# Reading an Interface: A Helical Minibinder on a Hemerythrin-Domain Protein

The surface this binder covers is helical and rich in acid. Glutamates dominate it, a few arginines and histidines interrupt them, and small greasy patches lie between the charges. The target is a hemerythrin domain-containing protein from Janibacter, and the binder is a 94-residue helical minibinder. Structures and binding outcomes alike are computed, and no experiment stands behind them.

Target sequence: MSTYTIPQPTSGDITDLIADDHRLLEDLMRDMRDSEADREAARAAFSDLLVAHSEAEEHEVYPHLKSKKVIDGEEQEHGDKEHAATNEALLSLLRVEDSRSQEFEEALEEVAEVLNHHIGEEELSILNPAKEDASQELRESLAEAWTSKRNSLLDSGCGTRESVEKIVKKAYDDGLLPNDEQPEG

Starting binder sequence: GFDYDDFADLDGDYDDLLDELEKLEKELAELIADPNSSLKEIRKVIRKIKAVLFALGKKMSPDDPALRYAMWEFILQLFRHFRYMLEAIYEARQ

Structure prediction before any mutation:
Amino acid sequence: MSTYTIPQPTSGDITDLIADDHRLLEDLMRDMRDSEADREAARAAFSDLLVAHSEAEEHEVYPHLKSKKVIDGEEQEHGDKEHAATNEALLSLLRVEDSRSQEFEEALEEVAEVLNHHIGEEELSILNPAKEDASQELRESLAEAWTSKRNSLLDSGCGTRESVEKIVKKAYDDGLLPNDEQPEG
Amino acid sequence: GFDYDDFADLDGDYDDLLDELEKLEKELAELIADPNSSLKEIRKVIRKIKAVLFALGKKMSPDDPALRYAMWEFILQLFRHFRYMLEAIYEARQ
């Protein structure tokens, strides 16, 4: 039985809403490591949230911030590449059958490393500049577009292994991931 | 333009990374104390601190996945603190 309910806000300030999702993702990662939690339910909720969150940013947020010169094209491309790397790590986690295995723990740590890097870059290099340089009207408009897209994706069950496989394949086709896609740290 | 990947290339020994971190923390304190400093300058120093902390994290990375996750979560909490600090500075300067 899944006890995870992902909030579906419909309005607000885009910078606060994105940061709230980051906190939820961190909470779900903590539950995936907790032997007393339902790790499979936490993984499913984490995948749905991460995919919906990231896809909505790429479609509804980054392009508008770029067009308003709040971020440049290099910042947008870097965000898109970090989403691709995070989704690739997520796919590896989704492919682990036994959530109690060391293989699950290693895959989760890879997701955490990539996602924590992304969260740090996004909050400092996109969210803070958006708070400083984007008007309140723009931030509220982006919030409406982003929540609409994000919540629609959540309702569709966007974080299945099959869906994430398609996203990762598209990222390779788009040149967002290196061809030797298995970096060993 | 700014290249985010520059921070991923930091690869020094512990002593060099700790020395750089100390220098950056002093620079950050000076910028925060200066009411004429810009938020862009402050953010640039914080980004460099982030890169050094991630490089240190990779060198300290324990074999135990649970400890490795806890270490990265601690680093993330430090950057959340920096985000809130920048917001407070912005509000104080309005």

Binder helices 3 and 4 make most of the contact. On helix 3, Arg43 pairs with target Glu132 and Arg47 with target Glu75. On helix 4, Arg68 pairs with target Glu106 and Glu109, while Arg80 pairs with target Glu26. Between the charges, binder Ile46 meets target Leu124 and binder Leu76 meets target Ile119. Each variant below is compared with the current lead, the best design so far.

## Asp6→Ser, Glu73→Asp, Arg83→Thr, Glu87→Arg

Binder Asp6 has no steady contact. On helix 4, Glu73 pairs with target Arg30, Arg83 pairs with target Glu123 but sits near the like-charged target Arg23, and Glu87 only grazes target Asn128.

Predicted binding is essentially unchanged, so the lead stays as it is. Asp73 loses Arg30, Thr83 rests on Glu123 while its backbone hydrogen-bonds to Asn128, and Arg87 hydrogen-bonds to Asn128. Ser6 still touches nothing steadily. Gains and losses may simply offset one another.

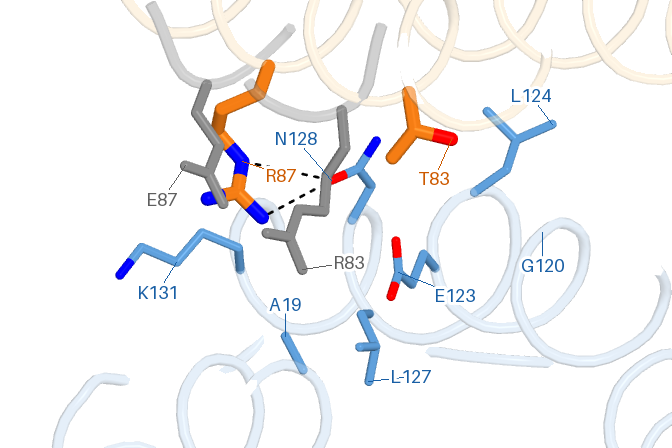
Arg83→Thr and Glu87→Arg near target Glu123, Leu124 and Asn128, with the old side chains in gray, the new ones in orange and the target's residues in blue. Here and below, any dashes link polar atoms that lie close in one sampled model; the text goes by what most predictions agree on, which may be fewer bonds.

## Glu73→Asp

This variant makes one of those substitutions alone. In the lead, binder Glu73 packs against target Arg30 and forms a salt bridge with it.

Computed binding holds level, and the lead is kept. Asp73 has the same charge on a shorter side chain, and it now only brushes Arg30. The likely reading is that the shorter acid reaches less well, but that this one salt bridge carries little of the predicted binding.

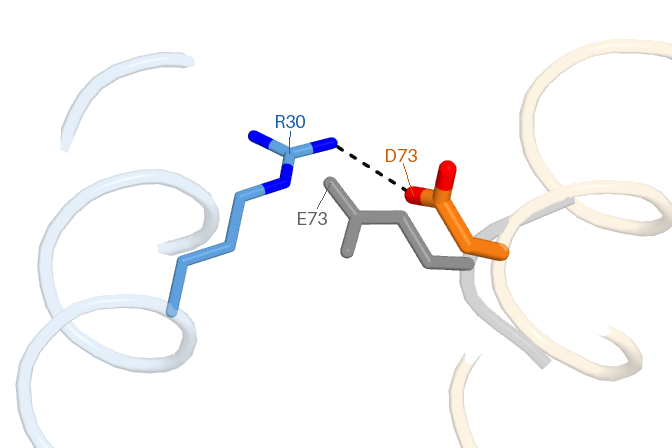
Glu73→Asp beside target Arg30.

## Leu76→Trp and Leu86→Phe

Both binder residues are on helix 4. Leu76 packs on target Glu26 and Ile119, and Leu86 packs on target Asn128.

Neither a gain nor a loss is predicted, and the lead does not change. The binder shifts on the target: Trp76 now lies against Glu113 and Asn116, and Phe86 against Leu124. The larger rings probably cannot fit where the leucines were, so the contacts are rearranged rather than improved.

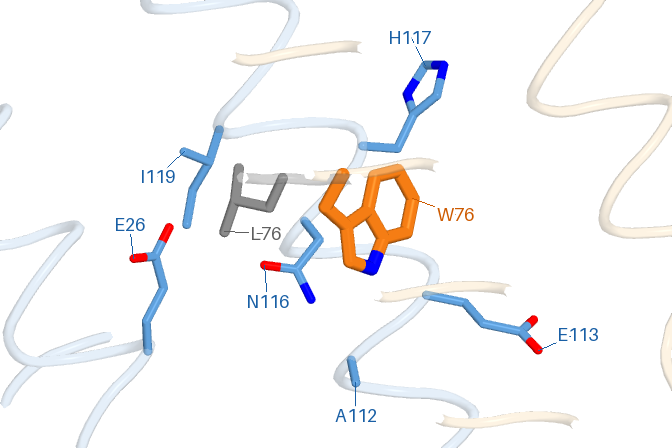
Leu76→Trp with target Glu26, Glu113, Asn116 and Ile119.

## Arg47→Lys and Tyr90→His

Binder Arg47, on helix 3, forms a salt bridge with target Glu75 and a hydrogen bond with target Ser125. Binder Tyr90, near the end of helix 4, packs on target Glu132.

Here the predicted gain is large, and both substitutions are carried into a new lead. Lys47 pairs with target Glu121 and packs on Leu124, while His90 still packs on Glu132. Elsewhere, binder Lys58 picks up a salt bridge with target Glu113. Lysine keeps the positive charge that suits this acidic surface, but the contacts do not account for so large a gain, and the pair cannot be separated here.

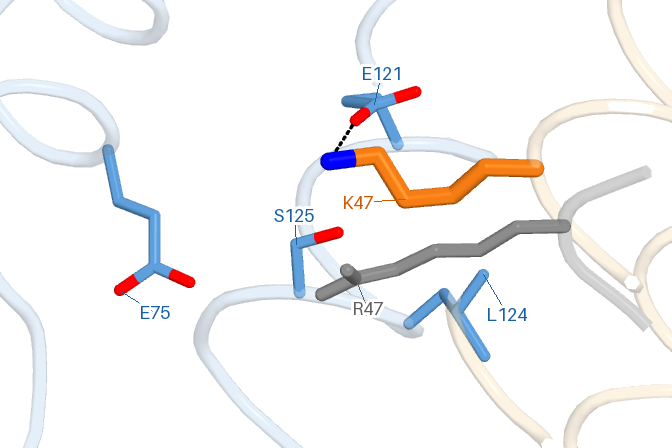
Arg47→Lys with target Glu75, Glu121, Leu124 and Ser125.

## Lys58→Arg, Ala66→Met, Arg68→Trp, Arg83→Met

In the lead, binder Lys58 pairs with target Glu113, Ala66 barely meets target Arg33, Arg68 pairs with target Glu106 and Glu109, and Arg83 pairs with target Glu123.

Predicted binding is far weaker, and the lead stands. Arg58 keeps its salt bridge with Glu113, and Met66 finds no steady partner. Trp68 packs on Glu109, Ala112 and Glu113, and Met83 on Glu123 and Leu124. Removing the charge of Arg68 from among glutamates is a plausible cause, though the other substitutions may share the blame.

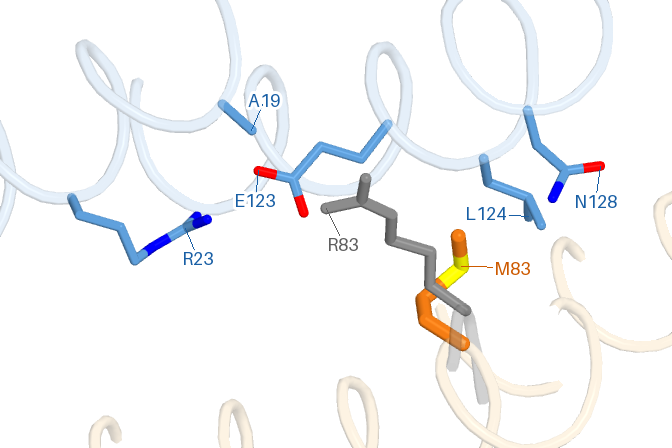
Arg83→Met with target Arg23, Glu123, Leu124 and Asn128.

## Gly1→His, Lys50→His, Pro65→Thr, Glu87→Asn

Binder Gly1 is free of the target. Lys50, on helix 3, pairs with target Glu121 and also contacts target His117. Pro65, at the start of helix 4, packs on target Gln102, Glu105 and Glu106, and Glu87 just reaches target Asn128.

Computed binding goes up plainly, and all four substitutions enter the lead. His50 still packs on His117 and Glu121 but gives up the salt bridge. Thr65 hydrogen-bonds to Gln102 and packs on Glu105, Glu106 and Glu109, while Asn87 hydrogen-bonds to Asn128. His1 remains without a steady contact. Polar side chains facing polar target residues may help, but no single substitution can claim the gain.

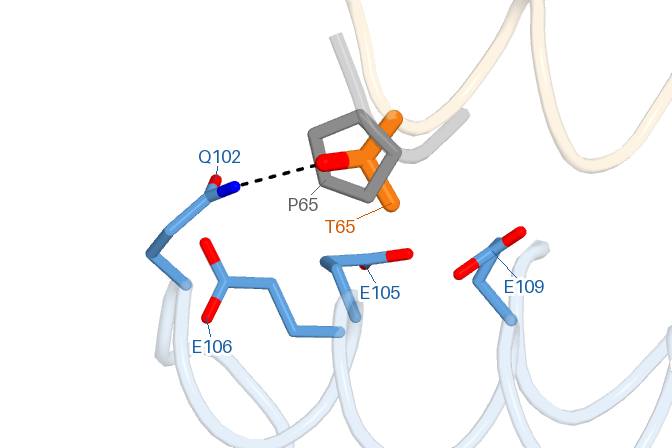
Pro65→Thr with target Gln102, Glu105, Glu106 and Glu109.

## Arg43→Glu, Phe54→Met, Phe79→Asn, Asn87→Asp

Binder Arg43 pairs with target Glu132 and packs on target Leu124 and Pro129. Phe54 packs on target Glu113 and His117, Phe79 on target Gly120 and Leu124, and Asn87 hydrogen-bonds to target Asn128.

The model expects this combination to hurt badly, so the lead is retained. Glu43 now sits close to Glu132, acid facing acid. Met54 keeps only His117, Asn79 hardly touches Gly120, and Asp87 loses its partner. Charge repulsion at position 43 probably contributes, alongside the lost aromatic packing.

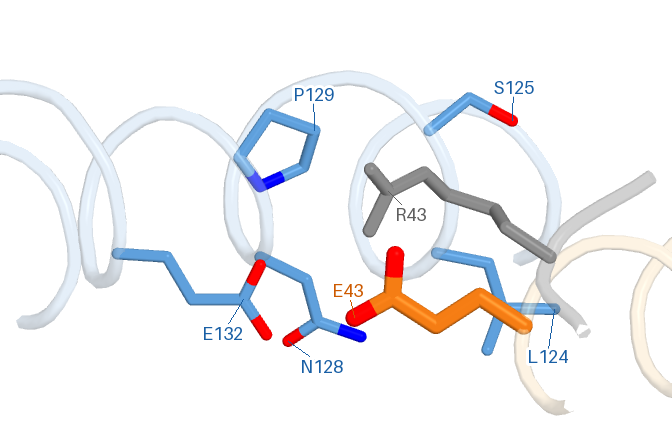
Arg43→Glu with target Leu124, Pro129 and Glu132.

## Arg80→Pro

Binder Arg80, in helix 4, forms salt bridges with target Glu26 and Glu123. It also packs on target Arg23, despite the matching charge.

On its own, this substitution brings a large predicted loss, and the lead keeps its arginine. Pro80 still packs on Arg23, but both salt bridges are gone. Proline has no charge to offer the two glutamates and is usually a poor fit within a helix, so either property could explain the drop.

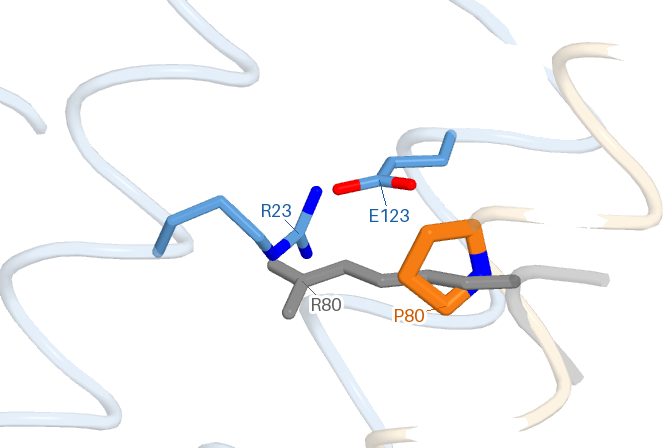
Arg80→Pro near target Arg23 and Glu123, with the old binder laid onto the new pose.

## Arg43→Met and Arg80→Val

Binder Arg43 pairs with target Glu132 and packs on target Leu124 and Pro129. Binder Arg80 pairs with target Glu26 and Glu123.

Predicted binding is weaker, though not drastically so, and the lead is unchanged. Met43 packs only on Pro129, and Val80 barely meets Arg23. Both substitutions replace a positive charge with a neutral side chain beside acidic residues, which likely matters, although their shares cannot be told apart.

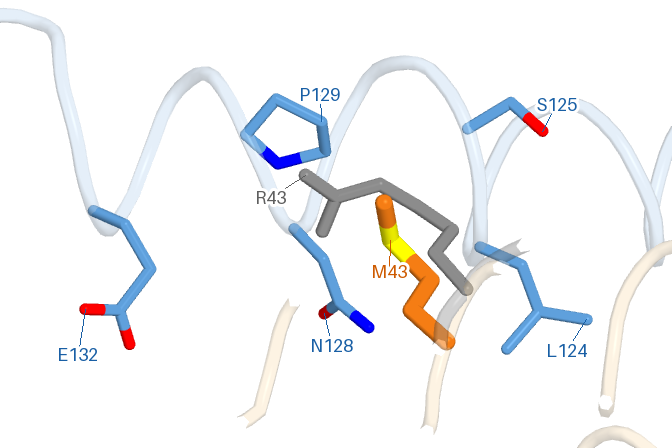
Arg43→Met with target Leu124, Pro129 and Glu132.

## Arg68→Val and Leu76→Lys

Binder Arg68 pairs with target Glu109 and packs against it. Binder Leu76 packs on target Glu26, Asn116 and Ile119.

The computed loss is large, and neither substitution is kept. Val68 has no steady contact. Lys76 still packs on Glu26 and Asn116 but leaves Ile119. The simplest inference is that the variant loses a charge where the target is acidic and a greasy side chain where it is greasy.

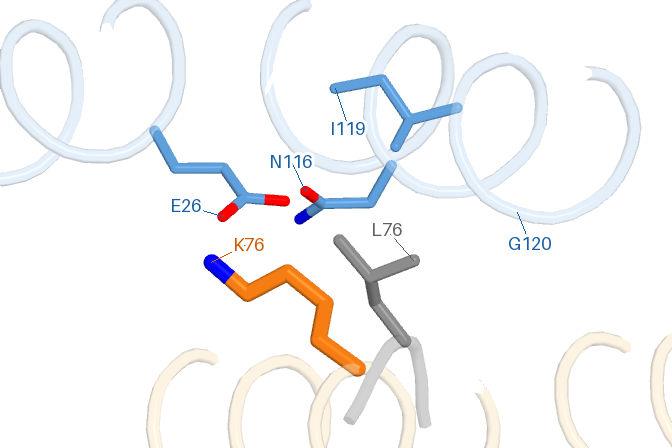
Leu76→Lys with target Glu26, Asn116 and Ile119.

## Arg83→Thr

Binder Arg83 now has several contacts: a salt bridge with target Glu123, a hydrogen bond from its side chain to that residue's backbone, and another hydrogen bond to target Asn128.

Predicted binding is plainly stronger, and Thr83 joins the lead. It packs on Glu123 and Leu124, and its backbone hydrogen-bonds to Asn128. The contact list alone would not foretell this, since a salt bridge disappears. Perhaps the smaller side chain simply fits more easily. As the only substitution, it earns the credit.

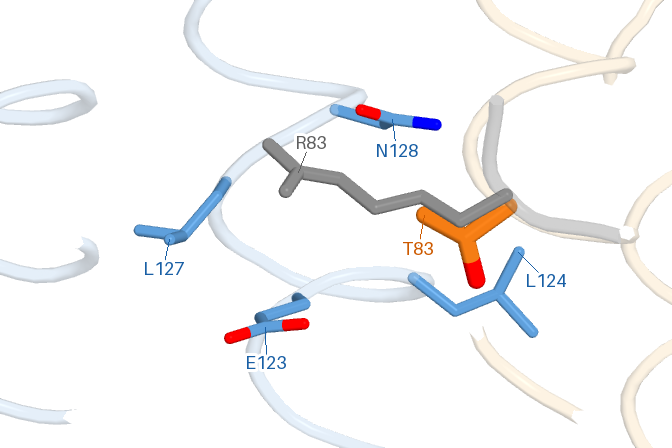
Arg83→Thr with target Glu123, Leu124 and Asn128.

## Phe7→Asp and Ala66→Gln

Binder Phe7, on helix 1, has no steady contact with the target. Binder Ala66, on helix 4, only grazes target Arg33.

The prediction hardly moves, and the lead remains. Asp7 is as detached as Phe7 was. Gln66 gains hydrogen bonds to Arg33 and Glu105, while binder Phe54 loses its packing on target Glu113. New polar contacts at this edge seem to add little, or are cancelled elsewhere.

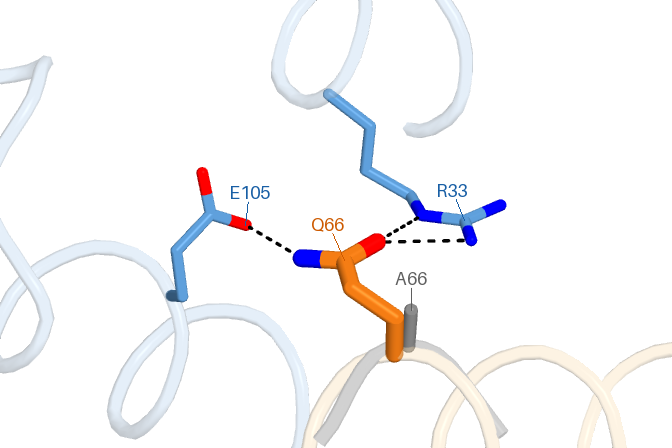
Ala66→Gln with target Arg33 and Glu105.

## Glu73→Gln, Phe79→Pro, Arg80→Thr, Asn87→Lys

All four lie on binder helix 4. Glu73 pairs with target Arg30, Phe79 packs on target Gly120 and Leu124, Arg80 pairs with target Glu26 and Glu123, and Asn87 grazes target Asn128 and Lys131.

Predicted binding falls steeply, and the lead is untouched. The model does not settle on a reliable placement for the binder, so the new contacts cannot be read. A proline within the main contact helix is a reasonable suspect, as is the loss of Arg80's charge.

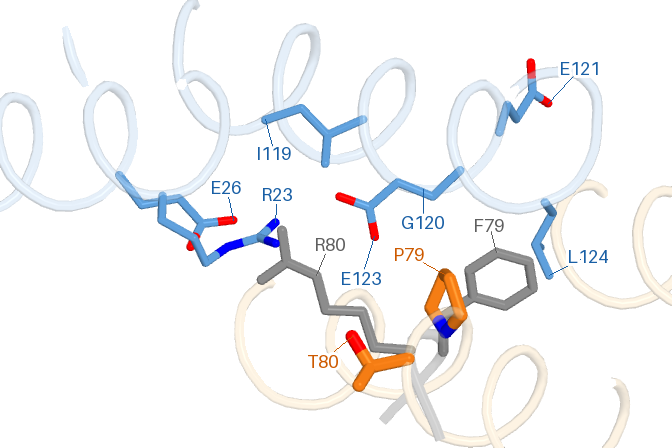
Arg80→Thr and Phe79→Pro with target Glu26, Gly120, Glu123 and Leu124.

## His50→Lys and Phe54→Lys

These are neighbours on binder helix 3. His50 packs on target His117 and Glu121, and Phe54 on target Glu113 and His117.

A large loss is predicted, and the lead holds. The side chain of Lys50 hydrogen-bonds to the backbone of Gly120, while Lys54 scarcely touches His117. Earlier leads carried Lys50, so the missing aromatic ring at position 54 looks the likelier problem, though the two are not tested apart.

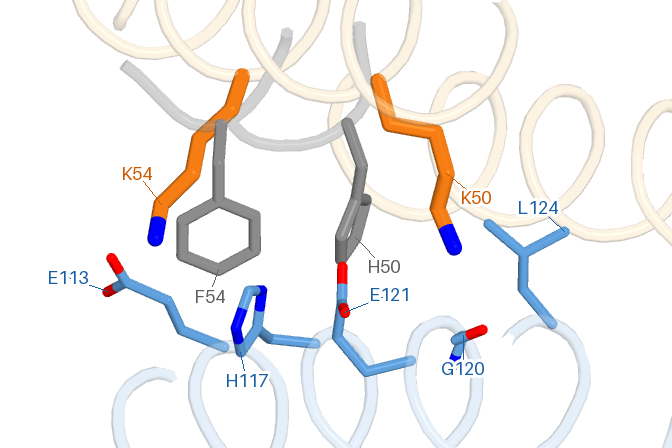
His50→Lys and Phe54→Lys with target Glu113, His117, Gly120 and Glu121.

## His90→Tyr

This substitution restores the starting residue at position 90. Binder His90 packs on target Glu132.

Computed binding is nearly the same, and the lead keeps histidine. Tyr90 packs on Glu132 just as His90 does, so either ring seems to serve. By inference, Lys47 is the likelier source of the large gain it shared with His90, although the surrounding design has since changed.

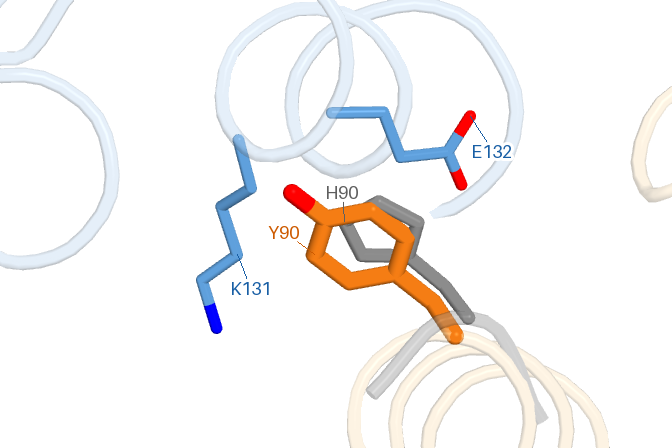
His90→Tyr with target Lys131 and Glu132.

## Arg43→Glu, Lys58→Leu, Tyr69→Phe, Leu86→Gln

Binder Arg43 pairs with target Glu132, and Lys58 with target Glu113. Tyr69 packs in a pocket lined by target Met29, Arg33, Leu108, Glu109 and Ala112. Leu86 lightly touches target Leu124, Asn128 and Glu132.

The combination is expected to hurt severely, and the lead survives. Glu43 sits near target Glu75, and Leu58 barely meets Glu113. Phe69 loses Met29, Leu108 and Ala112, while Gln86 gains a hydrogen bond to Glu132. Swapping positive charge for negative or neutral beside glutamates is the plainest explanation, but not an isolated one.

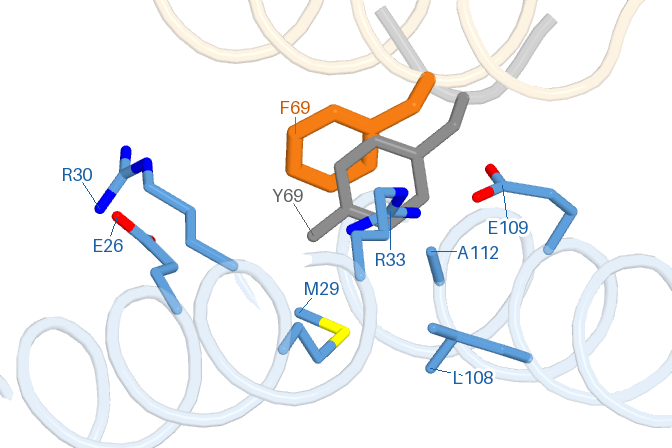
Tyr69→Phe with target Met29, Arg33, Leu108, Glu109 and Ala112.

## The best design

The overall best is the lead that gained Thr83. It differs from the start by Gly1→His, Arg47→Lys, Lys50→His, Pro65→Thr, Arg83→Thr, Glu87→Asn and Tyr90→His, and its predicted binding is far stronger.

Final binder sequence: HFDYDDFADLDGDYDDLLDELEKLEKELAELIADPNSSLKEIRKVIKKIHAVLFALGKKMSPDDTALRYAMWEFILQLFRHFTYMLNAIHEARQ

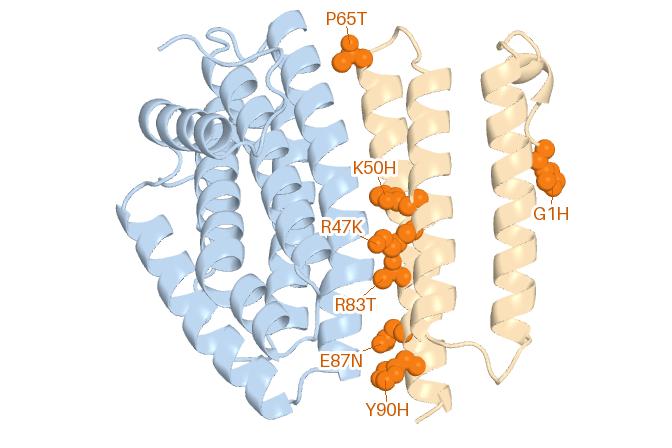
The whole final complex, with the target in pale blue, the binder in pale orange and the side chains that differ from the start as orange spheres.

## What this target wants from a binder

The predictions favor positive charge wherever the binder faces target glutamates. Arg80 has the strongest case: proline alone is costly there, and valine and threonine appear only in weaker variants. Arg43 and Arg68 look similar, but their replacements always came with other substitutions. Lys58 fits the pattern beside Glu113, with the same doubt, and Lys47 appears to suit its site better than arginine.

Between the charges, the predictions favor greasy or aromatic side chains: Phe54 by His117, Phe79 by Leu124, Leu76 by Ile119 and Tyr69 in its pocket. Polar replacements at 54, 76 and 79 occur only in losing combinations. Position 83 prefers small Thr to Arg, a reminder that more contacts need not mean a better prediction. Positions 73 and 90 tolerate close relatives: Asp for Glu, and Tyr for His.

What to avoid is an acid at 43, a proline within helix 4, and the loss of positive charge at 80 or, more tentatively, at 68.